# Reading a nanobody interface on ribosomal protein bL21

## How the starting nanobody sits

The target is bL21, a protein of the bacterial large ribosomal subunit. The binder is a nanobody, a single antibody domain that usually meets its target through three loops, CDR1, CDR2 and CDR3. Every complex and every verdict below is computed; nobody has measured this binding in an assay.

Target sequence, bL21: MYAIVEIAGQQFKVEKDQNLFVHRLNAHNEGESLSFDKVLLVDNGGNVKVGTPTVEGAKVTATVLEHLKGDKVIVFKKKRRKGYQKQNGHRQQFTKIKIDGITA

Starting nanobody: QVQLQESGGGLVQAGGSLRLSCAVSGIDGGIELDYWYRQAPGKQRELVAIIFASGSIIYADSAKGRFTISRDNTKNTVYLQMDNLKPEDTAVYYCNALIGVIVYWGQGTQVTVSS

A model of the two together, with the target as the first chain:
Amino acid sequence: MYAIVEIAGQQFKVEKDQNLFVHRLNAHNEGESLSFDKVLLVDNGGNVKVGTPTVEGAKVTATVLEHLKGDKVIVFKKKRRKGYQKQNGHRQQFTKIKIDGITA
Amino acid sequence: QVQLQESGGGLVQAGGSLRLSCAVSGIDGGIELDYWYRQAPGKQRELVAIIFASGSIIYADSAKGRFTISRDNTKNTVYLQMDNLKPEDTAVYYCNALIGVIVYWGQGTQVTVSS
């Protein structure tokens, strides 16, 4: 059983017990339980429910595991002149979540 | 870097046809499924059609009998043939592709159906 769910503006295929990296969920602390109701599709062993725009009554529950930063995008030192600074490291911010379940 | 490019939108009279295309580039691996959704001004997004890597297809009720989704795996391109268009089909159409666990989307292509 899997679902396609929108989390933090991006859509994911999710399954129970999956760990997933999503864009940082700034409003939520580590250990917090979350519920996502923007479920676009649920596939239960070939029985597909399709949202119009979302699957009514469907929810994806998850737990925040940690907030973290991804790999730094290398920004070249722009010029030999000392007026150029490498910006504060450009690191995409992520939240690792565990998918606790899919209710459909 | 994964990119999706929609094309084929435009202005058409009611009863007419359009074919949308969605070219997927920058992938290293297979596309697990593709789908089209649309959004009219002031409305929520609406799923239109899904095509799975297996070849299985699902249509929304609003699209059944009028729209046909297809895929060319050699070009990583998904098509939406839209026939017997109605003014209520007016929307921005977005292509989506599931690659790994992430769904990628394009910028959309405008379809306008005049009465």

Residues are numbered sequentially along each chain, not by an antibody scheme.

In the starting model, the nanobody lies against strands of bL21. From CDR3, Val101 and Val103 pair backbone to backbone with the target's Lys13 and Gln11, while Ile102 rests on Phe12 and Leu98 lies against Lys13. From CDR1, Glu32 forms a salt bridge with Lys13, Leu33 covers Ile4, and Tyr35 hydrogen-bonds to Gln11. From CDR2, Ile50 and Ile58 meet Val50, with Ile58 also reaching Val48. Phe52, nearby, only grazes Tyr2. Framework residues fill in the edges: Leu47 on Val50, Gln44 on Pro53, Trp105 on Gln10, and Arg45 in a salt bridge with Glu6.

Each candidate below is compared with the incumbent, the best design up to that point.

## Gln11, Phe12 and the loops that meet them

What if CDR1 gives up an aromatic ring for a rigid one, Y35P, while CDR2 takes F52I? This candidate ranks lower than the incumbent, which stays. Tyr35 had hydrogen-bonded to the target's Gln11, and Phe52 had just grazed Tyr2; neither replacement settles into a reliable modelled position. Proline's ring restricts the backbone, which may disturb CDR1, but the two substitutions cannot be separated.

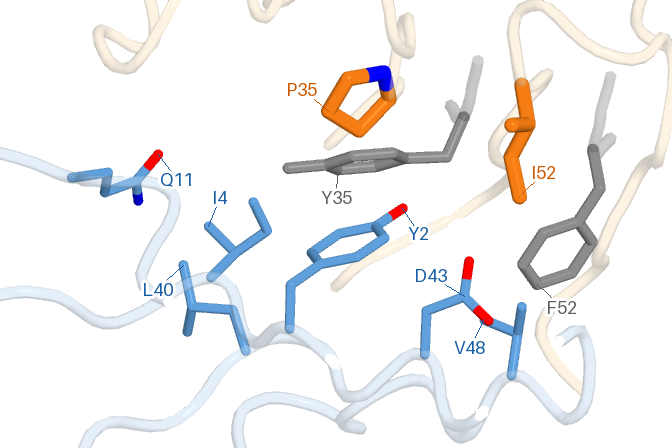
Y35P and F52I near Ile4, Gln11 and Tyr2 of the target, with the old side chains in gray, the new ones in orange and the target's residues in blue. Only one of the repeated predictions is pictured each time, with dashes for its possible hydrogen bonds; the description keeps to bonds found in a majority of the models.

Can the tip of CDR3 become small and polar, I102S, if its neighbour grows, V103L? Predicted binding is weaker, so the incumbent is kept. Ile102 had covered the target's Phe12, and Val103 had rested on Gln11 while pairing with its backbone. The model no longer places either residue with confidence. Serine offers little hydrophobic surface to Phe12, a likely part of the problem, though V103L may share the blame.

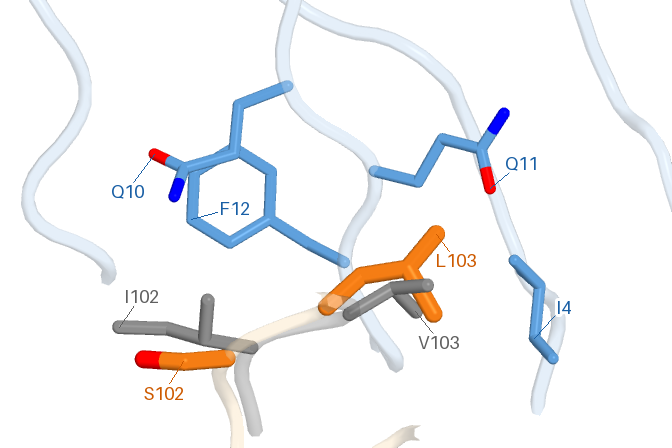
I102S and V103L, laid onto the earlier design's pose, beside Gln10, Gln11 and Phe12 of the target.

## Tyr2, Val48 and the CDR2 side chains

Would a slimmer residue in CDR2, F52L, work alongside a new negative charge in CDR3, G100E? The pair is predicted to weaken binding, and the incumbent remains. Phe52 had little contact with the target's Tyr2 to lose, and Gly100 had no steady contact at all. Since the new side chains have no dependable placement, the contacts do not explain the drop.

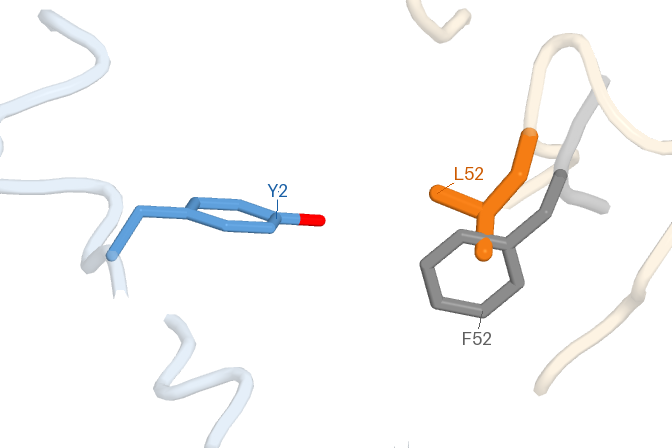
F52L beside Tyr2 of the target.

How does F52L fare when its partner is instead L98Y, in CDR3? This candidate also falls below the incumbent and is set aside. Leu98 had lain against the target's Lys13, and the model is unsure where Tyr98 goes. Tyrosine is larger than leucine and carries a polar hydroxyl, so it may not fit the same space; F52L could also contribute.

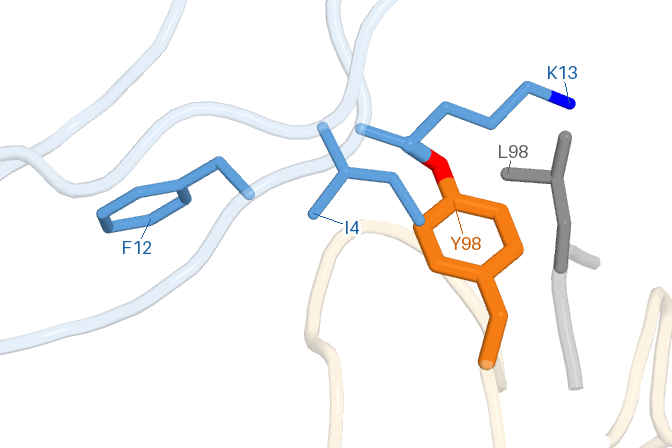
L98Y beside Ile4, Phe12 and Lys13 of the target.

Can two hydrophobic contacts be trimmed at once, with I58V in CDR2 and L98T in CDR3? The modelled interaction gets weaker, leaving the incumbent in place. Ile58 had covered the target's Val48 and Val50, and Leu98 had covered Lys13. Both replacements are smaller, and threonine is also more polar, so lost hydrophobic surface is a reasonable inference. The new pose is too uncertain to show which loss matters more.

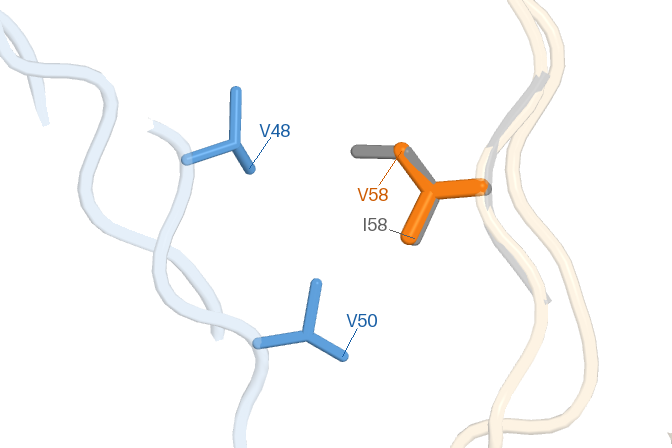
I58V, laid onto the earlier design's pose, beside Val48 and Val50 of the target.

What if position 52 takes the largest aromatic side chain, F52W, while CDR3 takes I102L? Here the candidate ranks far higher and becomes the new incumbent. Where Phe52 had only grazed Tyr2, Trp52 hydrogen-bonds to it and also covers the target's Leu41 and Val48. Leu102 keeps the contact with Phe12 and adds one with Gln10. Tryptophan's broad surface plausibly accounts for much of the gain, but I102L arrives with it and may help too.

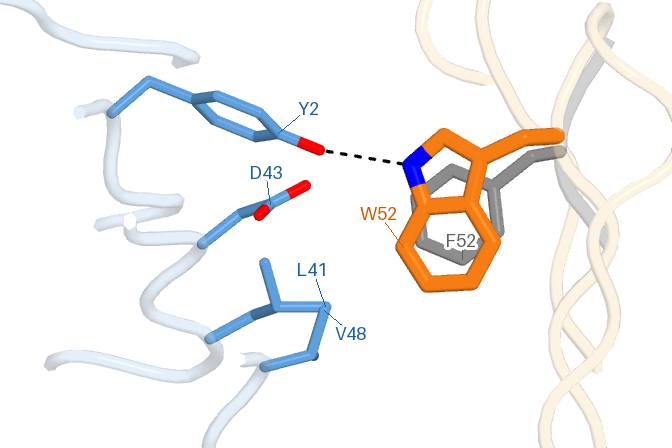
F52W among Tyr2, Leu41, Asp43 and Val48 of the target.

## Lys13 and the loops around it

If tryptophan suits one position, do two more suit CDR3, as L98W and L102W? This candidate is predicted to be strongly deleterious, and the incumbent holds. Leu98 had rested on the target's Lys13, and Leu102 on Gln10 and Phe12. Neither tryptophan finds a trustworthy modelled place. Two much larger side chains may simply crowd this part of the interface, though the pair does not show which is worse.

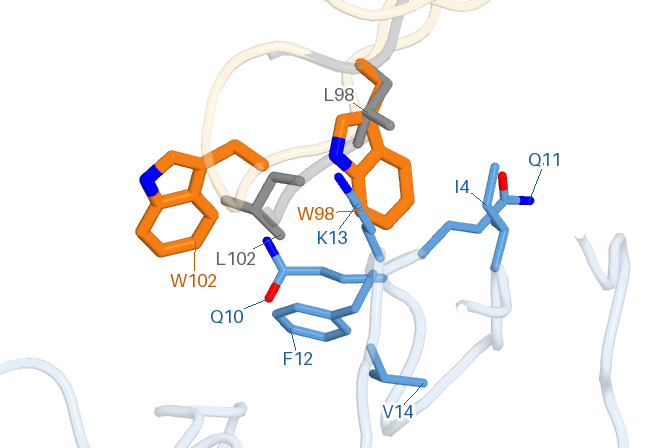
L98W and L102W, laid onto the earlier design's pose, near Gln10, Phe12 and Lys13 of the target.

Is a subtler change at position 98 tolerated, L98I, when CDR2 takes the bulkier I58F? Predicted binding is much weaker, and the candidate is dropped. In the incumbent, Ile58 covers the target's Val48 and Leu98 covers Lys13; the model gives no firm position for either replacement. Isoleucine matches leucine in size but branches differently, while phenylalanine is larger. Shape could matter at either site, and this pair cannot say which.

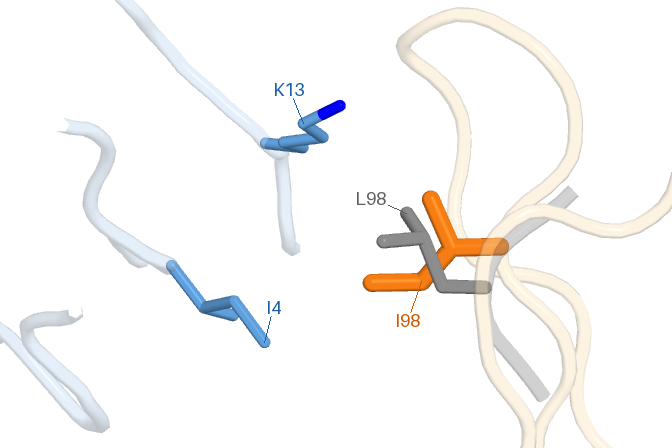
L98I beside Ile4 and Lys13 of the target.

What does reversing a charge in CDR1 do, with E32R joined by Y35N? The candidate ranks far lower, so the incumbent stands. Glu32 had paired with the target's positive Lys13, and Tyr35 had hydrogen-bonded to Gln11. Arginine is positive as well, so repulsion from Lys13 is a likely reason. The share owed to Y35N stays unknown, because the new pose is not reliable.

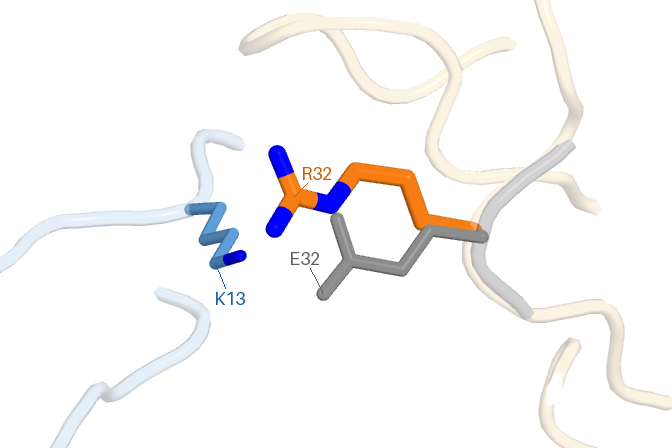
E32R, laid onto the earlier design's pose, beside Lys13 of the target.

## From Gly46 back to Tyr2

Can residues with no steady target contact still be improved, using G29A in CDR1 and S56K in CDR2? This candidate is predicted to strengthen binding and becomes the incumbent. Ala29 remains without a steady contact, as Gly29 was. Lys56, however, hydrogen-bonds to the backbone of the target's Gly46, which Ser56 did not. Lysine's longer, polar side chain offers a plausible reason, although G29A has not been tested alone.

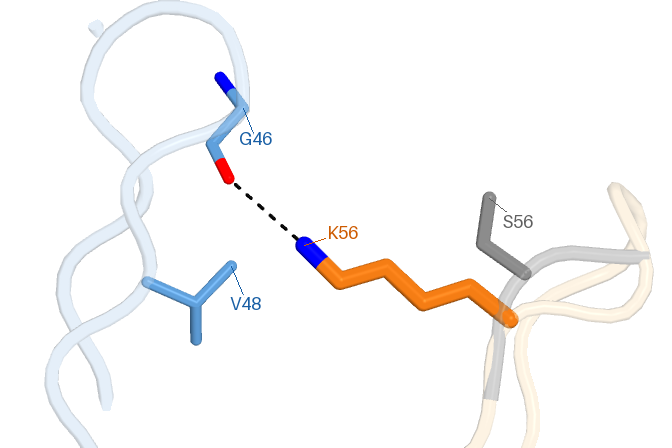
S56K beside Gly46 and Val48 of the target.

What if aromatic residues replace both Glu32 and Leu102, as E32Y and L102F? The modelled interaction becomes far weaker, and neither substitution is kept. This time the contacts are visible. Tyr32 moves its contact to the target's Tyr2 and gives up the salt bridge and packing at Lys13. Phe102 still covers Gln10 and Phe12, and Val103 gains a backbone hydrogen bond to Gln10. Losing the opposite charge facing Lys13 is the clearest candidate cause, but L102F is not cleared.

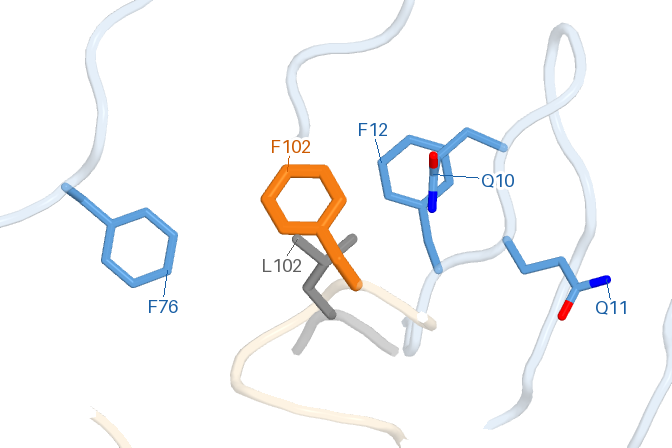
L102F beside Gln10, Gln11, Phe12 and Phe76 of the target.

What does the incumbent lose if position 52 shrinks, W52L, and CDR3 gains G100E? A great deal, by prediction: the candidate ranks far below the incumbent, which carries on. Leu52 only skims the target's Tyr2 and Asp43, so the hydrogen bond to Tyr2 and the cover over Leu41 and Val48 are gone. Glu100 touches Lys13 as lightly as Gly100 did. The smaller, non-aromatic side chain at 52 is therefore the likelier cause, though not an isolated one.

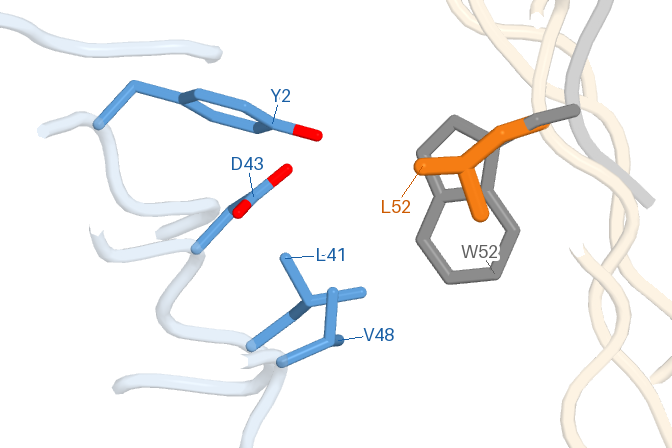
W52L among Tyr2, Leu41, Asp43 and Val48 of the target.

## Gln11 and the strand beside it

Could Tyr35 give way to something smaller, Y35T, with D34E next to it in CDR1? Yes, by prediction: this candidate ranks higher and is the new incumbent. The result is instructive because Tyr35's hydrogen bond to the target's Gln11 disappears, and Thr35 makes no steady contact. Glu34, like Asp34, makes none either. Instead, framework Trp105 now hydrogen-bonds to Gln11 and covers it, while Arg45 loses its salt bridge with Glu6. The smaller threonine may leave room for this rearrangement, but D34E came with it.

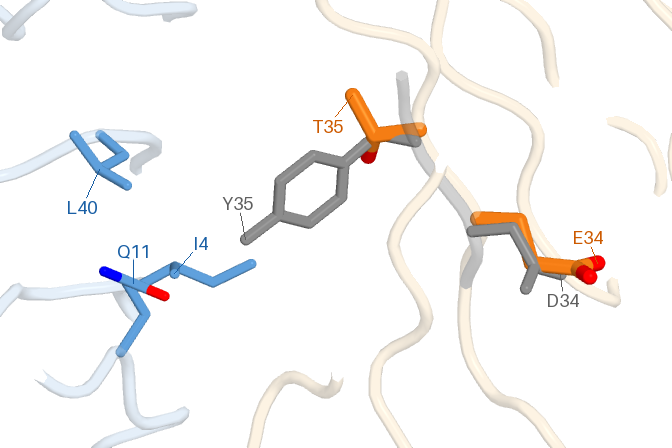
D34E and Y35T near Ile4, Gln11 and Leu40 of the target.

Does the base of CDR3 accept L98Y together with a more flexible backbone, V101G? It is predicted to be strongly deleterious, so the incumbent is unchanged. Leu98 had rested on the target's Lys13, and Val101 had paired with that same residue backbone to backbone. Confidence in both placements is lost. Glycine could still offer backbone hydrogen bonds, but its flexibility may make the strand-like pairing harder to hold. L98Y may add to the damage.

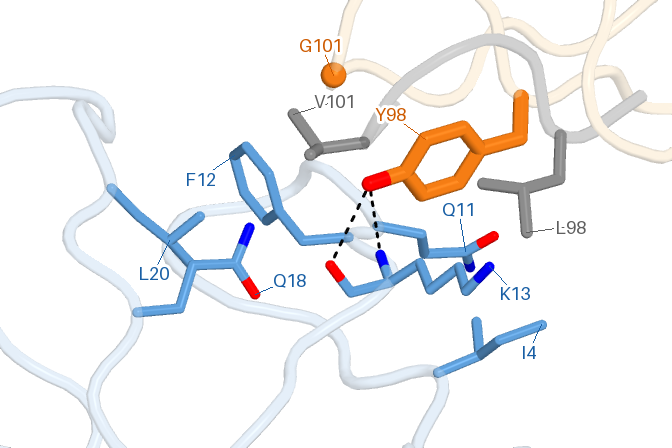
L98Y and V101G beside Phe12, Lys13 and Leu20 of the target.

What if two hydrophobic contacts become more polar, I50Y in CDR2 and L98N in CDR3? Predicted binding drops sharply, and the incumbent stays. Ile50 had met the target's Val50, and Leu98 had met Lys13. Tyrosine is bulkier than isoleucine, and asparagine is more polar than leucine, so both changes fit poorly with what was there. The uncertain new pose leaves their shares unresolved.

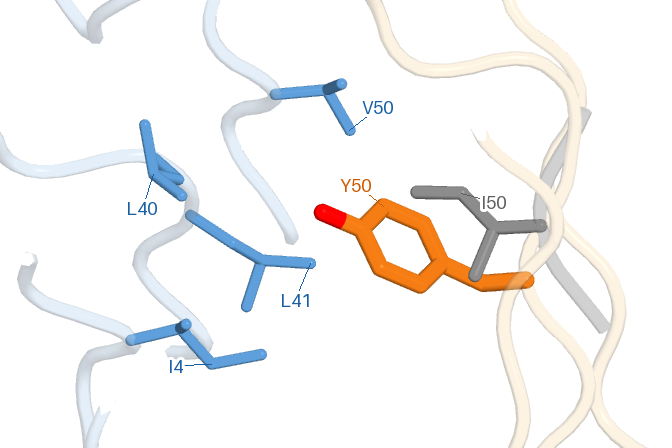
I50Y near Leu40, Leu41 and Val50 of the target.

Can CDR3 take polar side chains of roughly similar size, L98Q and V103T? The candidate ranks far lower, and nothing carries forward. Leu98 had covered the target's Lys13; Val103 had covered Gln11 and paired with its backbone. Neither new residue is placed with any certainty. Reduced hydrophobic character is a fair inference for the loss, since threonine is close to valine in size, but the two positions remain entangled.

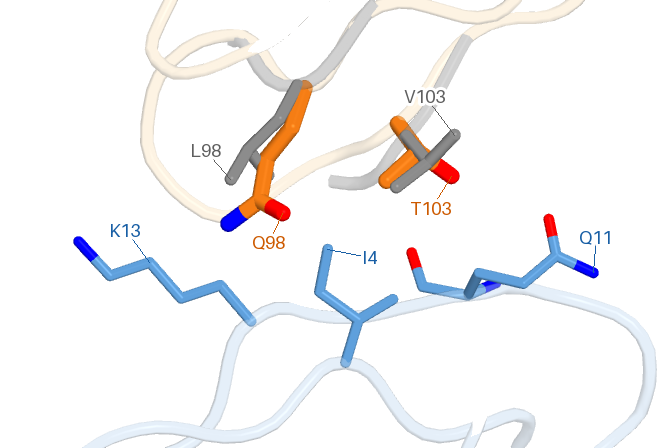
V103T and L98Q, laid onto the earlier design's pose, beside Gln11 and Lys13 of the target.

## Ile4, Val48 and Val50

What happens when CDR1 gains a ring, L33F, as CDR2 gives up a methyl group, I58V? Binding is predicted to weaken greatly, and the incumbent is retained. Phe33 keeps Leu33's contact with the target's Ile4, and Gln44 gains one with Pro53. But Val58 has no steady contact, where Ile58 had covered Val48 and Val50. That lost hydrophobic cover is the visible weakness, although L33F might also cost something.

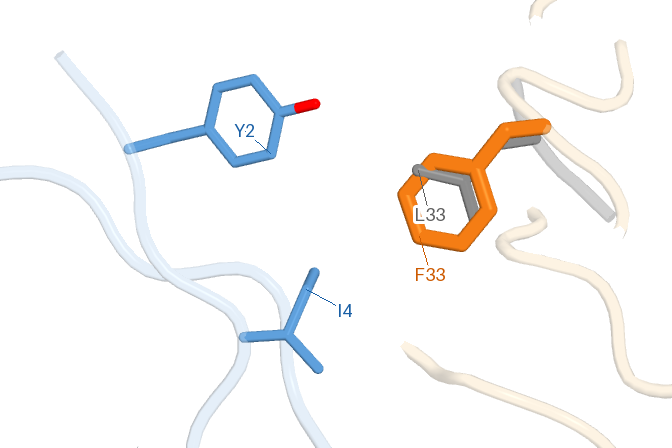
L33F beside Tyr2 and Ile4 of the target.

And if those same two positions instead become L33M and I58F? This pair is predicted to be neutral: it ranks about level with the incumbent, which stays as it was. Met33 keeps the contact with the target's Ile4. Phe58 holds Val50 but not Val48, while Ile50 loses its contact with Val50 and Trp52 its contact with Leu41. Those losses would suggest a weaker candidate, so the contacts alone do not explain the tie.

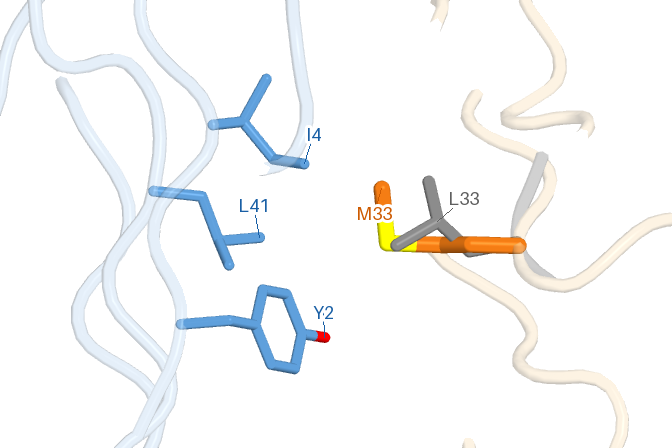
L33M beside Tyr2, Ile4 and Leu41 of the target.

Could a negative charge near Lys13 help, L98E, if Lys56 reverts to serine, K56S? No: the candidate ranks far lower, and the incumbent is kept. Lys56 had hydrogen-bonded to the backbone of the target's Gly46, and Leu98 had covered Lys13. The model has no firm placement for either new side chain. Glutamate's charge is opposite to lysine's, yet it may not make up for leucine's lost hydrophobic surface; losing Lys56 may matter as well.

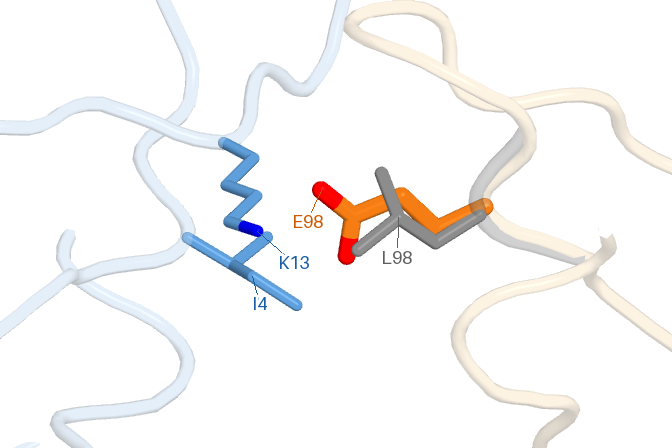
L98E, laid onto the earlier design's pose, beside Ile4 and Lys13 of the target.

The best design overall is thus the incumbent that took up D34E and Y35T. It also carries F52W, I102L, G29A and S56K, and it ranks far above the starting nanobody in prediction.

Best design: QVQLQESGGGLVQAGGSLRLSCAVSGIDAGIELETWYRQAPGKQRELVAIIWASGKIIYADSAKGRFTISRDNTKNTVYLQMDNLKPEDTAVYYCNALIGVLVYWGQGTQVTVSS

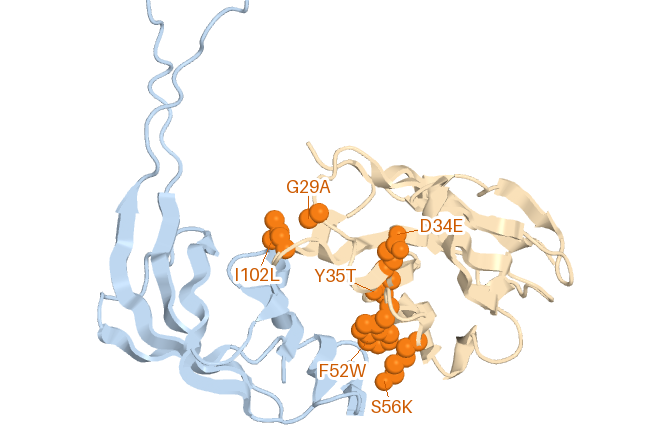
The whole final complex, with the target in pale blue, the binder in pale orange and the side chains that differ from the start as orange spheres.

## What this target wants from a binder

The predictions favor a hydrophobic surface framed by a few well-placed polar contacts. At position 52, a large aromatic side chain looks best: tryptophan reaches Tyr2, Leu41 and Val48, while every candidate with leucine or isoleucine there ranks lower. Position 58 favors enough hydrophobic bulk to cover Val50 and preferably Val48. Both candidates with valine rank lower; phenylalanine gives one tie and one large loss, each with a different partner.

Position 98 favors leucine against Lys13. Larger, smaller, polar, charged and even isoleucine replacements all appear in lower-ranked candidates, but always beside another substitution, so the preference is consistent rather than proven. Position 102 favors a medium-sized hydrophobic residue over Gln10 and Phe12. Leucine is in the best design, whereas serine, phenylalanine and tryptophan appear only in candidates that rank lower.

Near Lys13, a negative side chain at position 32 is favored; arginine and tyrosine both accompany large losses. Placing the negative charge at 98 instead is not supported. On the other side of the interface, a lysine at 56 can reach the backbone of Gly46, and its arrival and removal track with better and worse predictions, though never alone.

Valines at 101 and 103 are best left in place, since they pair with the backbones of Lys13 and Gln11 and no tested replacement ranks higher. Ile50 also looks worth keeping, on the thinner evidence of one paired test. Position 33 accepts methionine in a tied candidate, while phenylalanine there remains unresolved. Position 35 needs no hydrogen bond of its own: threonine sits in the best design, with Trp105 contacting Gln11 instead, while proline and asparagine appear in weaker candidates.

What to avoid, then, is positive charge facing Lys13, polar replacements along the hydrophobic contacts, and extra bulk in CDR3. A single contact gained or lost is a clue, not a verdict, and testing these substitutions one at a time would show which of them matter.